Engineer: Which surface of the target, an acylphosphatase from the Terrabacteria group, does this antibody Fv cover?

The target sequence is: MRYKVRFEGIVQGVGFRYEVYQIATQLKLTGWVRNEMDGSVLCEVQGTNKKIEYLINHLYQVPRFQIDSVIKEEIPIKNESSFRMAN

The starting Fv is: VH: EVQLVESGAEVKKPGSSVKVSCMASGGNFSSYAISWVRQAPGQGLEWMGGIILYVDVENYAQKFQGRVTITADASTSTVYMELSSLRSEDTAVYYCARVREGGYYALFNGPLDVWGQGTTVTVSS VL: QSALTQPASLSGSPGQSITISCSGSSSDVSGYYYVSWYQQHPGKAPKLIIYDTSKRPSGVSDRLSGSKSGTTASLTISGLQAEDEADYYCSSLDSGNLGVFGGGTKLTVL

Folding the sequences together gives this model.
């Protein structure tokens, strides 16, 4: 499965993109994460549903993050070999 | 009560491999994250790698990348650590340990709340 | 990733309080917010004594307490007893998800 995921809240300037990148890489997910100009974080993530849920659940539990909403939309899969931080 | 029981002590020659088992009892094995930690004589604790069973993902410390393999067998509730190309510096006690469940520790670097008794591996020529 | 620094050895007398430090280096990642502490007696497996920086597992004496200030975590043992003589290791919860242990502190009770 591949999802486009938007995280809203206190998610910029708190190490959120780096955490997404590290955990997604450890779970062997593919995709990317970037900061958006409106203060949200946008992510495309691909892998098994269990791994994607595991990633999102982890992020909710990091004390320094304040996630006010998560907007998730299924999108077509892509061929990628890694997870990266995008600008 | 969750318990981890490791296989018995091993004596190995340089260049060989060792495979240590870690059998879990109690709790829900499929939800565990298991780390392997070794301790050479008179030395500190050294993390080698771990496996997250729920998502079937393993990762290794860079020092051991390419020599260590961690696997699991759900039918026997057992995790294995295999270390290849053994040398005398690999003489150590090898522990398996479970990452404390709950919170965001479901990855490899969370608190290790249940430990096996340790397996002594001696590598001698 | 940065090393966790502990004093190699400390000593104290019965009844005293002692504090073991665990410091990140200047290259420390900002994500190390929680620290675990382990106690290890000779010939035994390590035992988790503090998690989430200051929380004690069930069965751990309230003489043991943990705290953190900045990038330095501290384990304090009050009312020092002979059975507190052990090796102590800190470990941090790192966003890189690779376990890191401090070098260990040998505590001697004189």
């Amino acid at each position: 499965m591949r999802y486009k995921v938007r995280f809203e809240g206190i998610v910029q300037g708190v190490g959120f993109r780096y955490e997404v990148y590290q955990i997604a890489t450890q779970l062997k997910l593919t995709g990317w994460v970037r900061n958006e100009m409106d203060g949200s974080v946008l992510c495309e993530v691909q892998g098994t549903n269990k791994k994607i849920e595991y990633l999102i659940n982890h992020l909710y539990q990091v004390p320094r993050f304040q996630i006010d909403s998560v907007i998730k939309e299924e999108i077509p899969i892509k061929n990628e070999s890694s997870f990266r931080m995008a600008n | 009560e969750v318990q981890l029981v490791e296989s018995g002590a091993e004596v190995k020659k340089p260049g060989s491999s060792v495979k240590v088992s870690c059998m879990a009892s109690g709790g829900n094995f499929s939800s565990y994250a298991i780390s392997w930690v070794r301790q050479a004589p008179g030395q500190g604790l050294e993390w080698m790698g771990g496996i997250i069973l729920y998502v079937d993902v393993e990762n290794y410390a860079q020092k051991f990348q390419g020599r260590v393999t961690i696997t699991a067998d759900a039918s026997t509730s057992t995790v294995y650590m295999e270390l290849s190309s053994l040398r005398s510096e690999d003489t150590a006690v090898y522990y398996c340990a479970r990452v404390r469940e709950g919170g965001y520790y479901a990855l490899f670097n969370g608190p290790l709340d249940v430990w096996g008794q340790g397996t002594t591996v001696t590598v001698s020529s | 990733q940065s090393a966790l620094t502990q004093p190699a050895s400390l000593s104290g007398s019965p009844g005293q309080s002692i504090t073991i430090s665990c410091s990140g280096s200047s290259s420390d990642v900002s994500g190390y917010y929680y620290v675990s502490w382990y106690q290890q007696h000779p010939g035994k497996a390590p035992k988790l004594i503090i998690y989430d920086t200051s929380k004690r597992p069930s069965g751990v004496s309230d003489r043991l307490s943990g705290s953190k200030s900045g990038t330095t975590a501290s384990l304090t043992i009050s009312g020092l007893q002979a059975e507190d003589e052990a090796d102590y290791y800190c470990s941090s919860l790192d966003s890189g998800n690779l376990g890191v242990f401090g070098g260990g502190t040998k505590l001697t009770v004189l």

Analyst: Mainly a helical face, with adjoining loops. All structures and binding outcomes here are computed, not measured. Numbering is sequential along each chain, rather than by an antibody scheme.

VH CDR-H2 lies against target Leu27, Lys28, Lys50, Lys51 and Tyr54. In CDR-H3, VH Leu107 meets target Ile23, Leu27 and Tyr54, while VH Tyr104 reaches the stretch from target His58 to Pro63. Each variant is built on and compared with the best design so far, and is kept only if it ranks higher.

Engineer: What happens with isoleucine in place of VH Ala33 and leucine in place of VL Tyr34?

Analyst: The variant ranks higher, so both are kept. VH Ile33, in CDR-H1, just reaches target Tyr54, while VL Leu34 gives up the tyrosine's faint contact with target Pro63. The backbone of VH Phe108 gains a hydrogen bond to target Gln26. The benefit may be indirect, through how the loops sit.

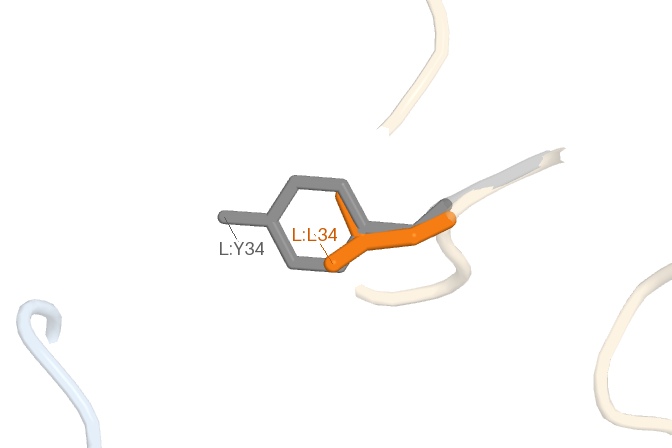
Leucine in place of VL Tyr34, with the old side chain gray and the new orange; target residues, blue in close-ups, are too distant to appear. The close-ups each come from a single predicted structure, whose polar contacts are dashed; the description keeps to bonds found in a majority of the models.

Engineer: And asparagine in place of VH Tyr104, with glycine in place of VH Tyr105?

Analyst: The predicted effect is neutral. VH Asn104 keeps target Pro63 but loses Val62, while the backbone of VH Gly105 bonds to target His58. A polar gain may offset the lost packing.

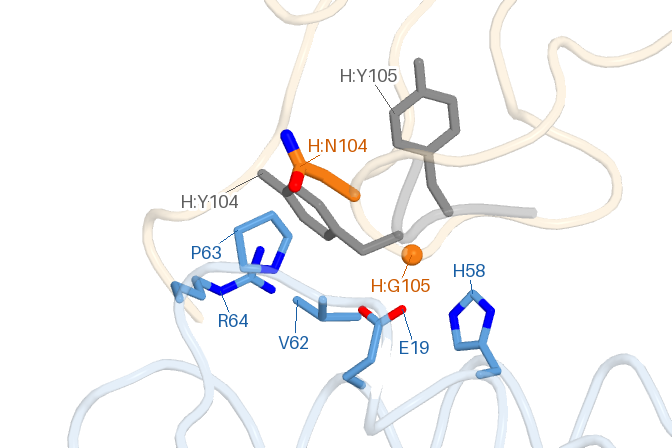
Asparagine and glycine in place of VH Tyr104 and Tyr105, near target His58, Val62 and Pro63.

Engineer: What about glycine in place of VH Ala106 and leucine in place of VH Phe108?

Analyst: This is computed to be favorable, and both carry forward. VH Ala106 has no lasting contact, but the glycine backbone bonds to target Glu19 and Gln26. VH Leu108 retains the backbone bond to Gln26. VH Asn59 also settles against target Gln26, and VH Leu107 against target His58. Less bulk plausibly lets CDR-H3 fit the helix more closely.

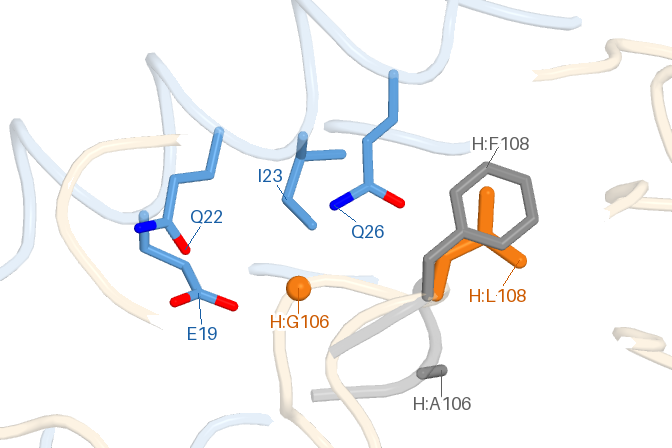
Glycine and leucine in place of VH Ala106 and Phe108, beside target Glu19 and Gln26.

Engineer: In CDR-H2, how do arginine in place of VH Tyr54 and histidine in place of VH Asn59 fare?

Analyst: They rank lower. VH Arg54 keeps the backbone bond to target Lys50 and the contact with target Tyr54, but stops packing against the lysine. VH His59 preserves asparagine's contacts with target Gln26, and CDR-L3 gains contacts with target Gln22. Positive charge near a lysine could contribute, but neither replacement is isolated.

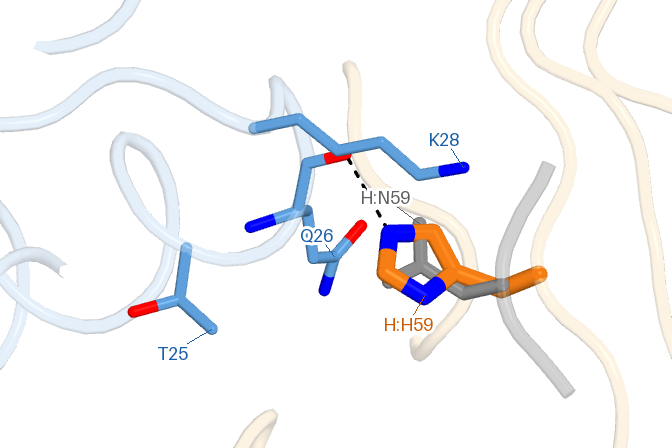
Histidine in place of VH Asn59, near target Thr25, Gln26 and Lys28.

Engineer: Suppose we put arginine in place of VH Tyr104 and histidine in place of VH Asn109?

Analyst: The predicted effect is strongly negative. VH Arg104 trades target His58, Val62 and Pro63 for Tyr54, and VH His109 loses light contacts with target Gln22 and Gln26. VH Asn59 also leaves target Gln26, and VH Leu107 leaves target His58, suggesting a wider shift in fit.

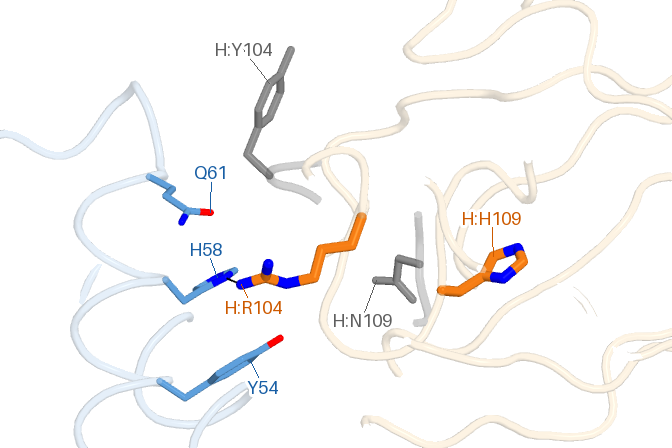
Arginine and histidine in place of VH Tyr104 and Asn109, with target Tyr54, His58 and Gln61.

Engineer: How about glutamate in place of VH Tyr54, glycine in place of VH Tyr105 and tyrosine in place of VL Leu34?

Analyst: The ranking holds about level. VH Glu54 loses packing with target Lys50 despite its opposite charge, and VH Gly105 makes no lasting contact. VL Tyr34 lies against target Arg64 and hydrogen-bonds to it, but VL Tyr32 loses Arg64 and its bond to target Gly13. These exchanges may cancel.

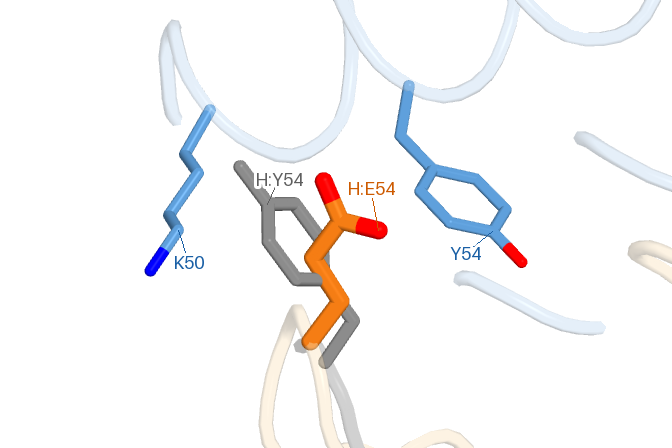
Glutamate in place of VH Tyr54, beside target Lys50 and Tyr54.

Engineer: What comes of leucine in place of VH Asn59 and asparagine in place of VH Leu107?

Analyst: The pair is computed to be unfavorable. VH Leu59 touches target Gln26 and Lys28, but its side chain cannot hydrogen-bond to the Gln26 backbone. VH Asn107 keeps only target Ile23, losing Leu27, Tyr54 and His58. Each seems mismatched: a nonpolar group faces a polar partner, and an amide faces a hydrophobic patch.

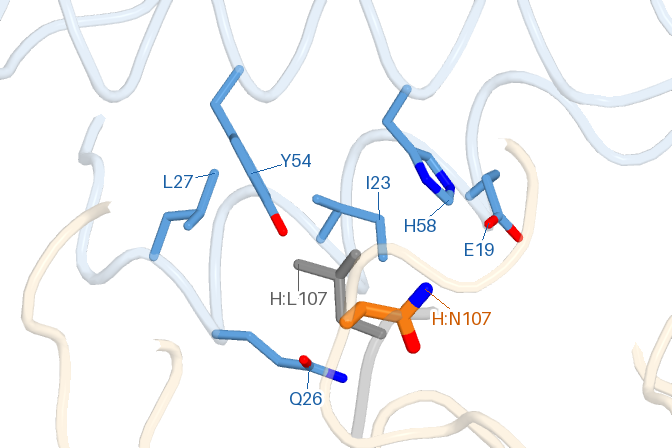
Asparagine in place of VH Leu107, facing target Ile23, Leu27, Tyr54 and His58.

Engineer: And proline in place of VH Ile33, valine in place of VH Leu108 and phenylalanine in place of VL Tyr32?

Analyst: That variant ranks lower. VH Pro33 no longer brushes target Tyr54, while VH Val108 keeps the backbone bond to target Gln26. VL Phe32 still covers target Val14, Gly15 and Arg64 but, lacking a hydroxyl, loses the bond to the Gly13 backbone. Proline might also strain its strand, so the cause is uncertain.

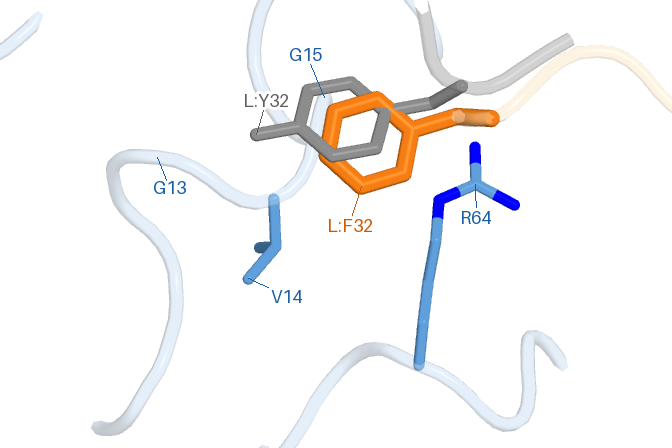
Phenylalanine in place of VL Tyr32, against target Gly13, Val14, Gly15 and Arg64.

Engineer: What if asparagine in place of VH Tyr104 and glycine in place of VH Tyr105 accompany glycine in place of VL Tyr32?

Analyst: The predicted effect is about nil. VH Asn104 exchanges target His58, Val62 and Pro63 for a hydrogen bond to Arg64, and neither glycine holds the target. Evidently VL Tyr32 is dispensable in this combination, perhaps because the new bond compensates.

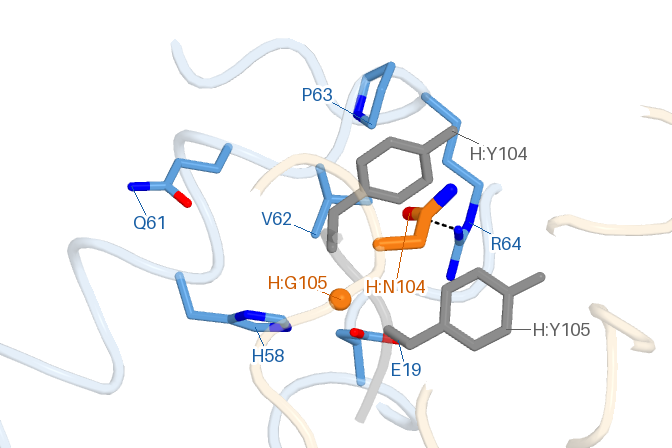
Asparagine and glycine in place of VH Tyr104 and Tyr105, near target His58, Pro63 and Arg64.

Engineer: Consider isoleucine in place of VH Tyr54, leucine in place of VH Val57 and threonine in place of VL Ser95.

Analyst: It ranks far lower. VH Ile54 loses packing with target Lys50, VH Leu57 adds target Lys51, and VL Thr95 grazes target Tyr18 instead of Gln22. Elsewhere, packing disappears between VH Val55 and target Tyr54, VH Asn59 and target Gln26, and VH Leu107 and target His58. The reshaped CDR-H2 may unseat its neighbors.

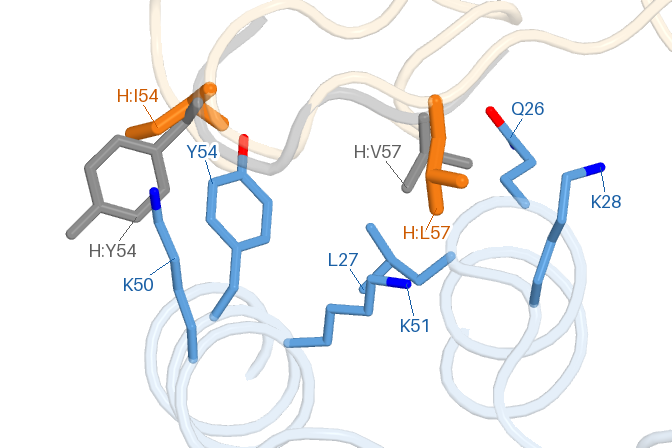
Isoleucine and leucine in place of VH Tyr54 and Val57, near target Leu27, Lys50, Lys51 and Tyr54.

Engineer: What about phenylalanine in place of VH Tyr105, serine in place of VH Asn109 and tyrosine in place of VL Ser30?

Analyst: The ranking hardly moves. VH Phe105 makes firmer contact, with target Glu19 and Arg64, possibly balancing several losses. VH Ser109 misses target Gln22 and Gln26, VL Tyr30 leaves target Tyr18, and VL Tyr32 releases target Gly13 and Arg64.

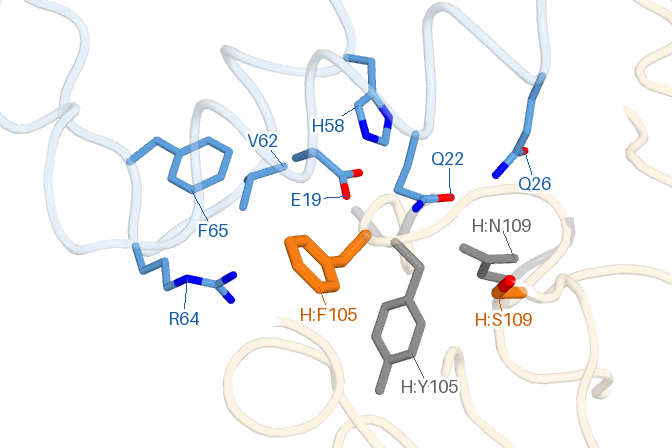
Phenylalanine and serine in place of VH Tyr105 and Asn109, with target Glu19, Gln22, Gln26 and Arg64.

Engineer: And phenylalanine in place of VL Tyr33, with aspartate in place of VL Gly96?

Analyst: This is computed to be neutral. Neither ring at VL 33 engages the target, and VL Asp96 merely skims target Tyr18 instead of Tyr21 and Gln22. Both positions look peripheral.

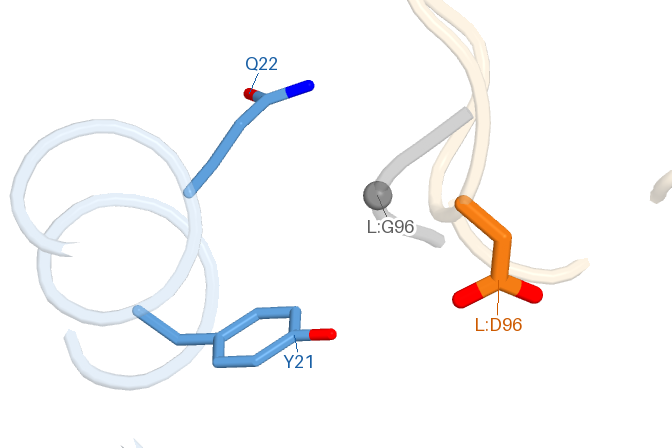
Aspartate in place of VL Gly96, near target Tyr21 and Gln22.

Engineer: How does leucine in place of VH Asn59 do with asparagine in place of VH Gly106?

Analyst: The predicted effect is negative. VH Leu59 again forfeits the bond to the target Gln26 backbone. VH Asn106 gains target Gln22 and Ile23 but loses the backbone bond to Glu19, and VH Leu107 slips off target His58. A side chain at VH 106 may crowd the loop, though the leucine could also be responsible.

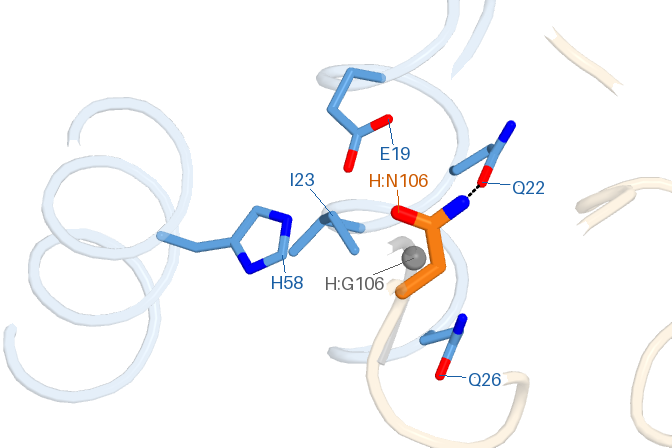
Asparagine in place of VH Gly106, beside target Glu19, Gln22, Ile23 and Gln26.

Engineer: What of leucine in place of VH Ile52 and methionine in place of VL Gly96?

Analyst: They are computed to be highly unfavorable. VH Leu52 still meets target Tyr54, and VL Met96 loses only faint contacts, which hardly explains such a drop. However, VH Asn59 packing with target Gln26, VH Leu107 packing with target His58 and the VL Tyr32 bond to target Gly13 all vanish. Altered branching or added bulk may disturb the loops.

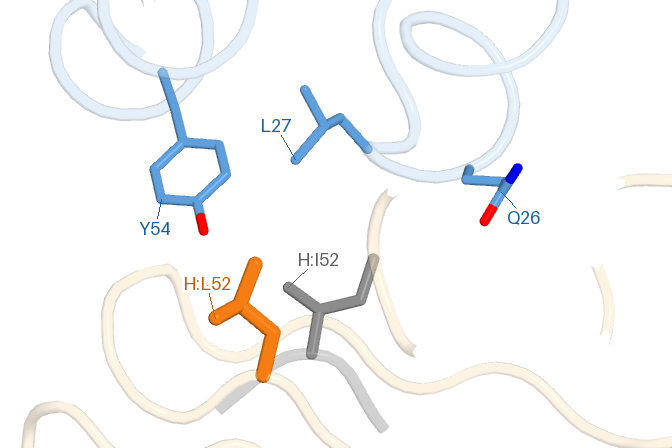
Leucine in place of VH Ile52, with target Gln26, Leu27 and Tyr54.

Engineer: And arginine in place of VH Tyr54, with phenylalanine in place of VH Leu108?

Analyst: This ranks lower. VH Arg54 again loses packing with target Lys50. VH Phe108 rests against target Gln26 without leucine's backbone bond, and VH Leu107 loses target His58, consistent with the ring hindering a close fit.

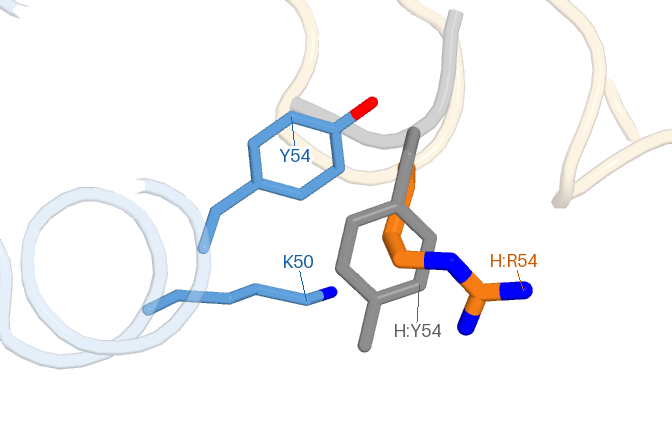
Arginine in place of VH Tyr54, beside target Lys50 and Tyr54.

Engineer: What if arginine in place of VH Tyr54 comes with phenylalanine in place of VL Val29?

Analyst: The ranking is essentially unchanged. VH Arg54 behaves as before, VL Phe29 keeps valine's contact with target Tyr18, and VH Asn109 gains a bond to target Gln26. Arginine can therefore be tolerated, and its earlier partners may account for those declines.

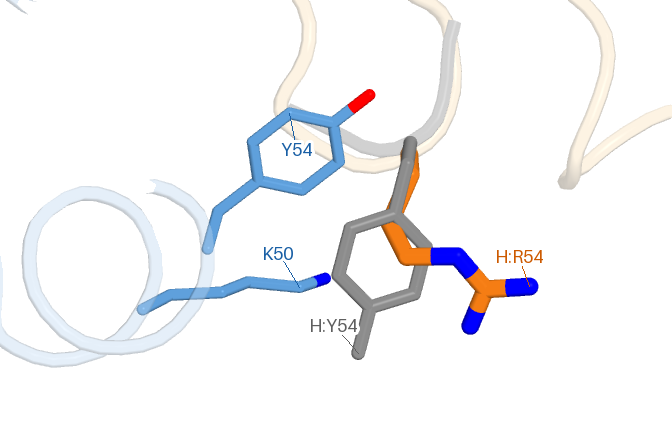
Arginine in place of VH Tyr54, near target Lys50 and Tyr54.

Engineer: How about asparagine in place of VH Tyr104, glycine in place of VH Tyr105 and tyrosine in place of VL Leu34?

Analyst: The predicted effect is positive, and all three are kept. VH Asn104 gives up target His58 and Val62, retains Pro63, and bonds to Arg64 through both side chain and backbone. VH Gly105 touches the target only lightly. VL Tyr34 reaches target Arg64, which the leucine does not, and VH Asn109 bonds to target Gln26. Removing the CDR-H3 rings may let amide and tyrosine engage the arginine together; earlier variants containing only parts of this combination rank about level.

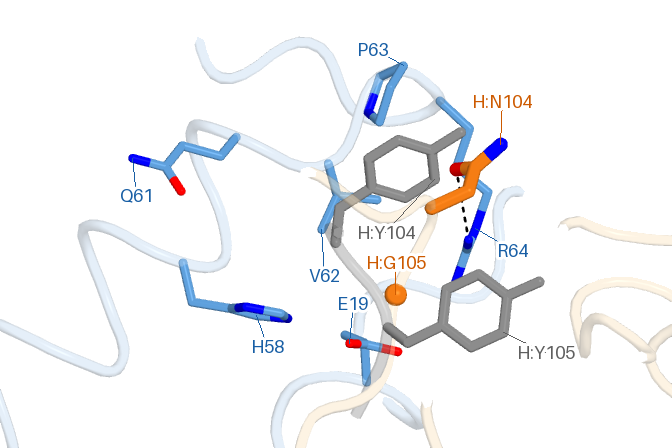
Asparagine and glycine in place of VH Tyr104 and Tyr105, with target Glu19, His58, Pro63 and Arg64.

Engineer: What follows from tyrosine in place of VH Val57, methionine in place of VH Leu107 and glutamine in place of VL Asn97?

Analyst: The variant ranks much lower. VH Tyr57 bonds to the target Gln26 backbone but loses Lys28 and Lys51, while VH Glu58 and Asn59 lose their bonds to the target. VH Met107 keeps target Ile23 and adds Gln26, but leaves Leu27, Tyr54 and His58. VL 97 stays out of contact. New bonds to target Glu53 and Tyr54 apparently cannot repay the disrupted center.

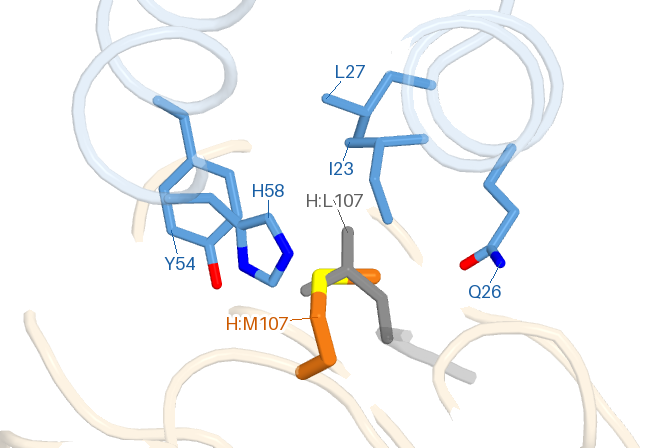
Methionine in place of VH Leu107, facing target Ile23, Gln26, Leu27, Tyr54 and His58.

Engineer: Which design is best overall?

Analyst: The one with VH Ile33, Asn104, Gly105, Gly106 and Leu108, and with VL back at its starting sequence. It ranks far higher than the start, and its interface is predicted with confidence.

Its sequence is: VH: EVQLVESGAEVKKPGSSVKVSCMASGGNFSSYIISWVRQAPGQGLEWMGGIILYVDVENYAQKFQGRVTITADASTSTVYMELSSLRSEDTAVYYCARVREGGNGGLLNGPLDVWGQGTTVTVSS VL: QSALTQPASLSGSPGQSITISCSGSSSDVSGYYYVSWYQQHPGKAPKLIIYDTSKRPSGVSDRLSGSKSGTTASLTISGLQAEDEADYYCSSLDSGNLGVFGGGTKLTVL

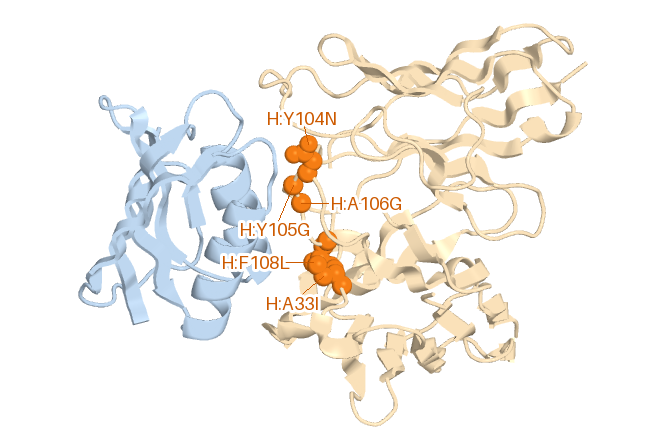
The final complex, with the target pale blue, the binder pale orange and side chains differing from the start as orange spheres.

Engineer: So what does this target want from a binder?

Analyst: The predictions favor leucine at VH 107, against target Ile23, Leu27, Tyr54 and His58; every variant losing that His58 contact ranks lower. Beside it, they favor VH Ile52, Val55 and Val57 over target Tyr54, Leu27 and the nearby lysines, with VH Tyr54 more replaceable.

Around this hydrophobic center, they favor hydrogen-bonding partners: VH Asn59, Asn109 and the Leu108 backbone for target Gln26, and the VH Glu58 backbone for target Lys28. Glycines at VH 105 and 106 suit the close approach to target Glu19. At the edges, VH Asn104 with VL Tyr34 suits target Arg64, and VL Tyr32 covers target Gly13 to Gly15.

They disfavor variants that replace VH Leu107 or Asn59, enlarge VH 57, 106 or 108, or put leucine at VH 52 or arginine at VH 104. Since replacements always come in groups, these individual preferences remain inferences.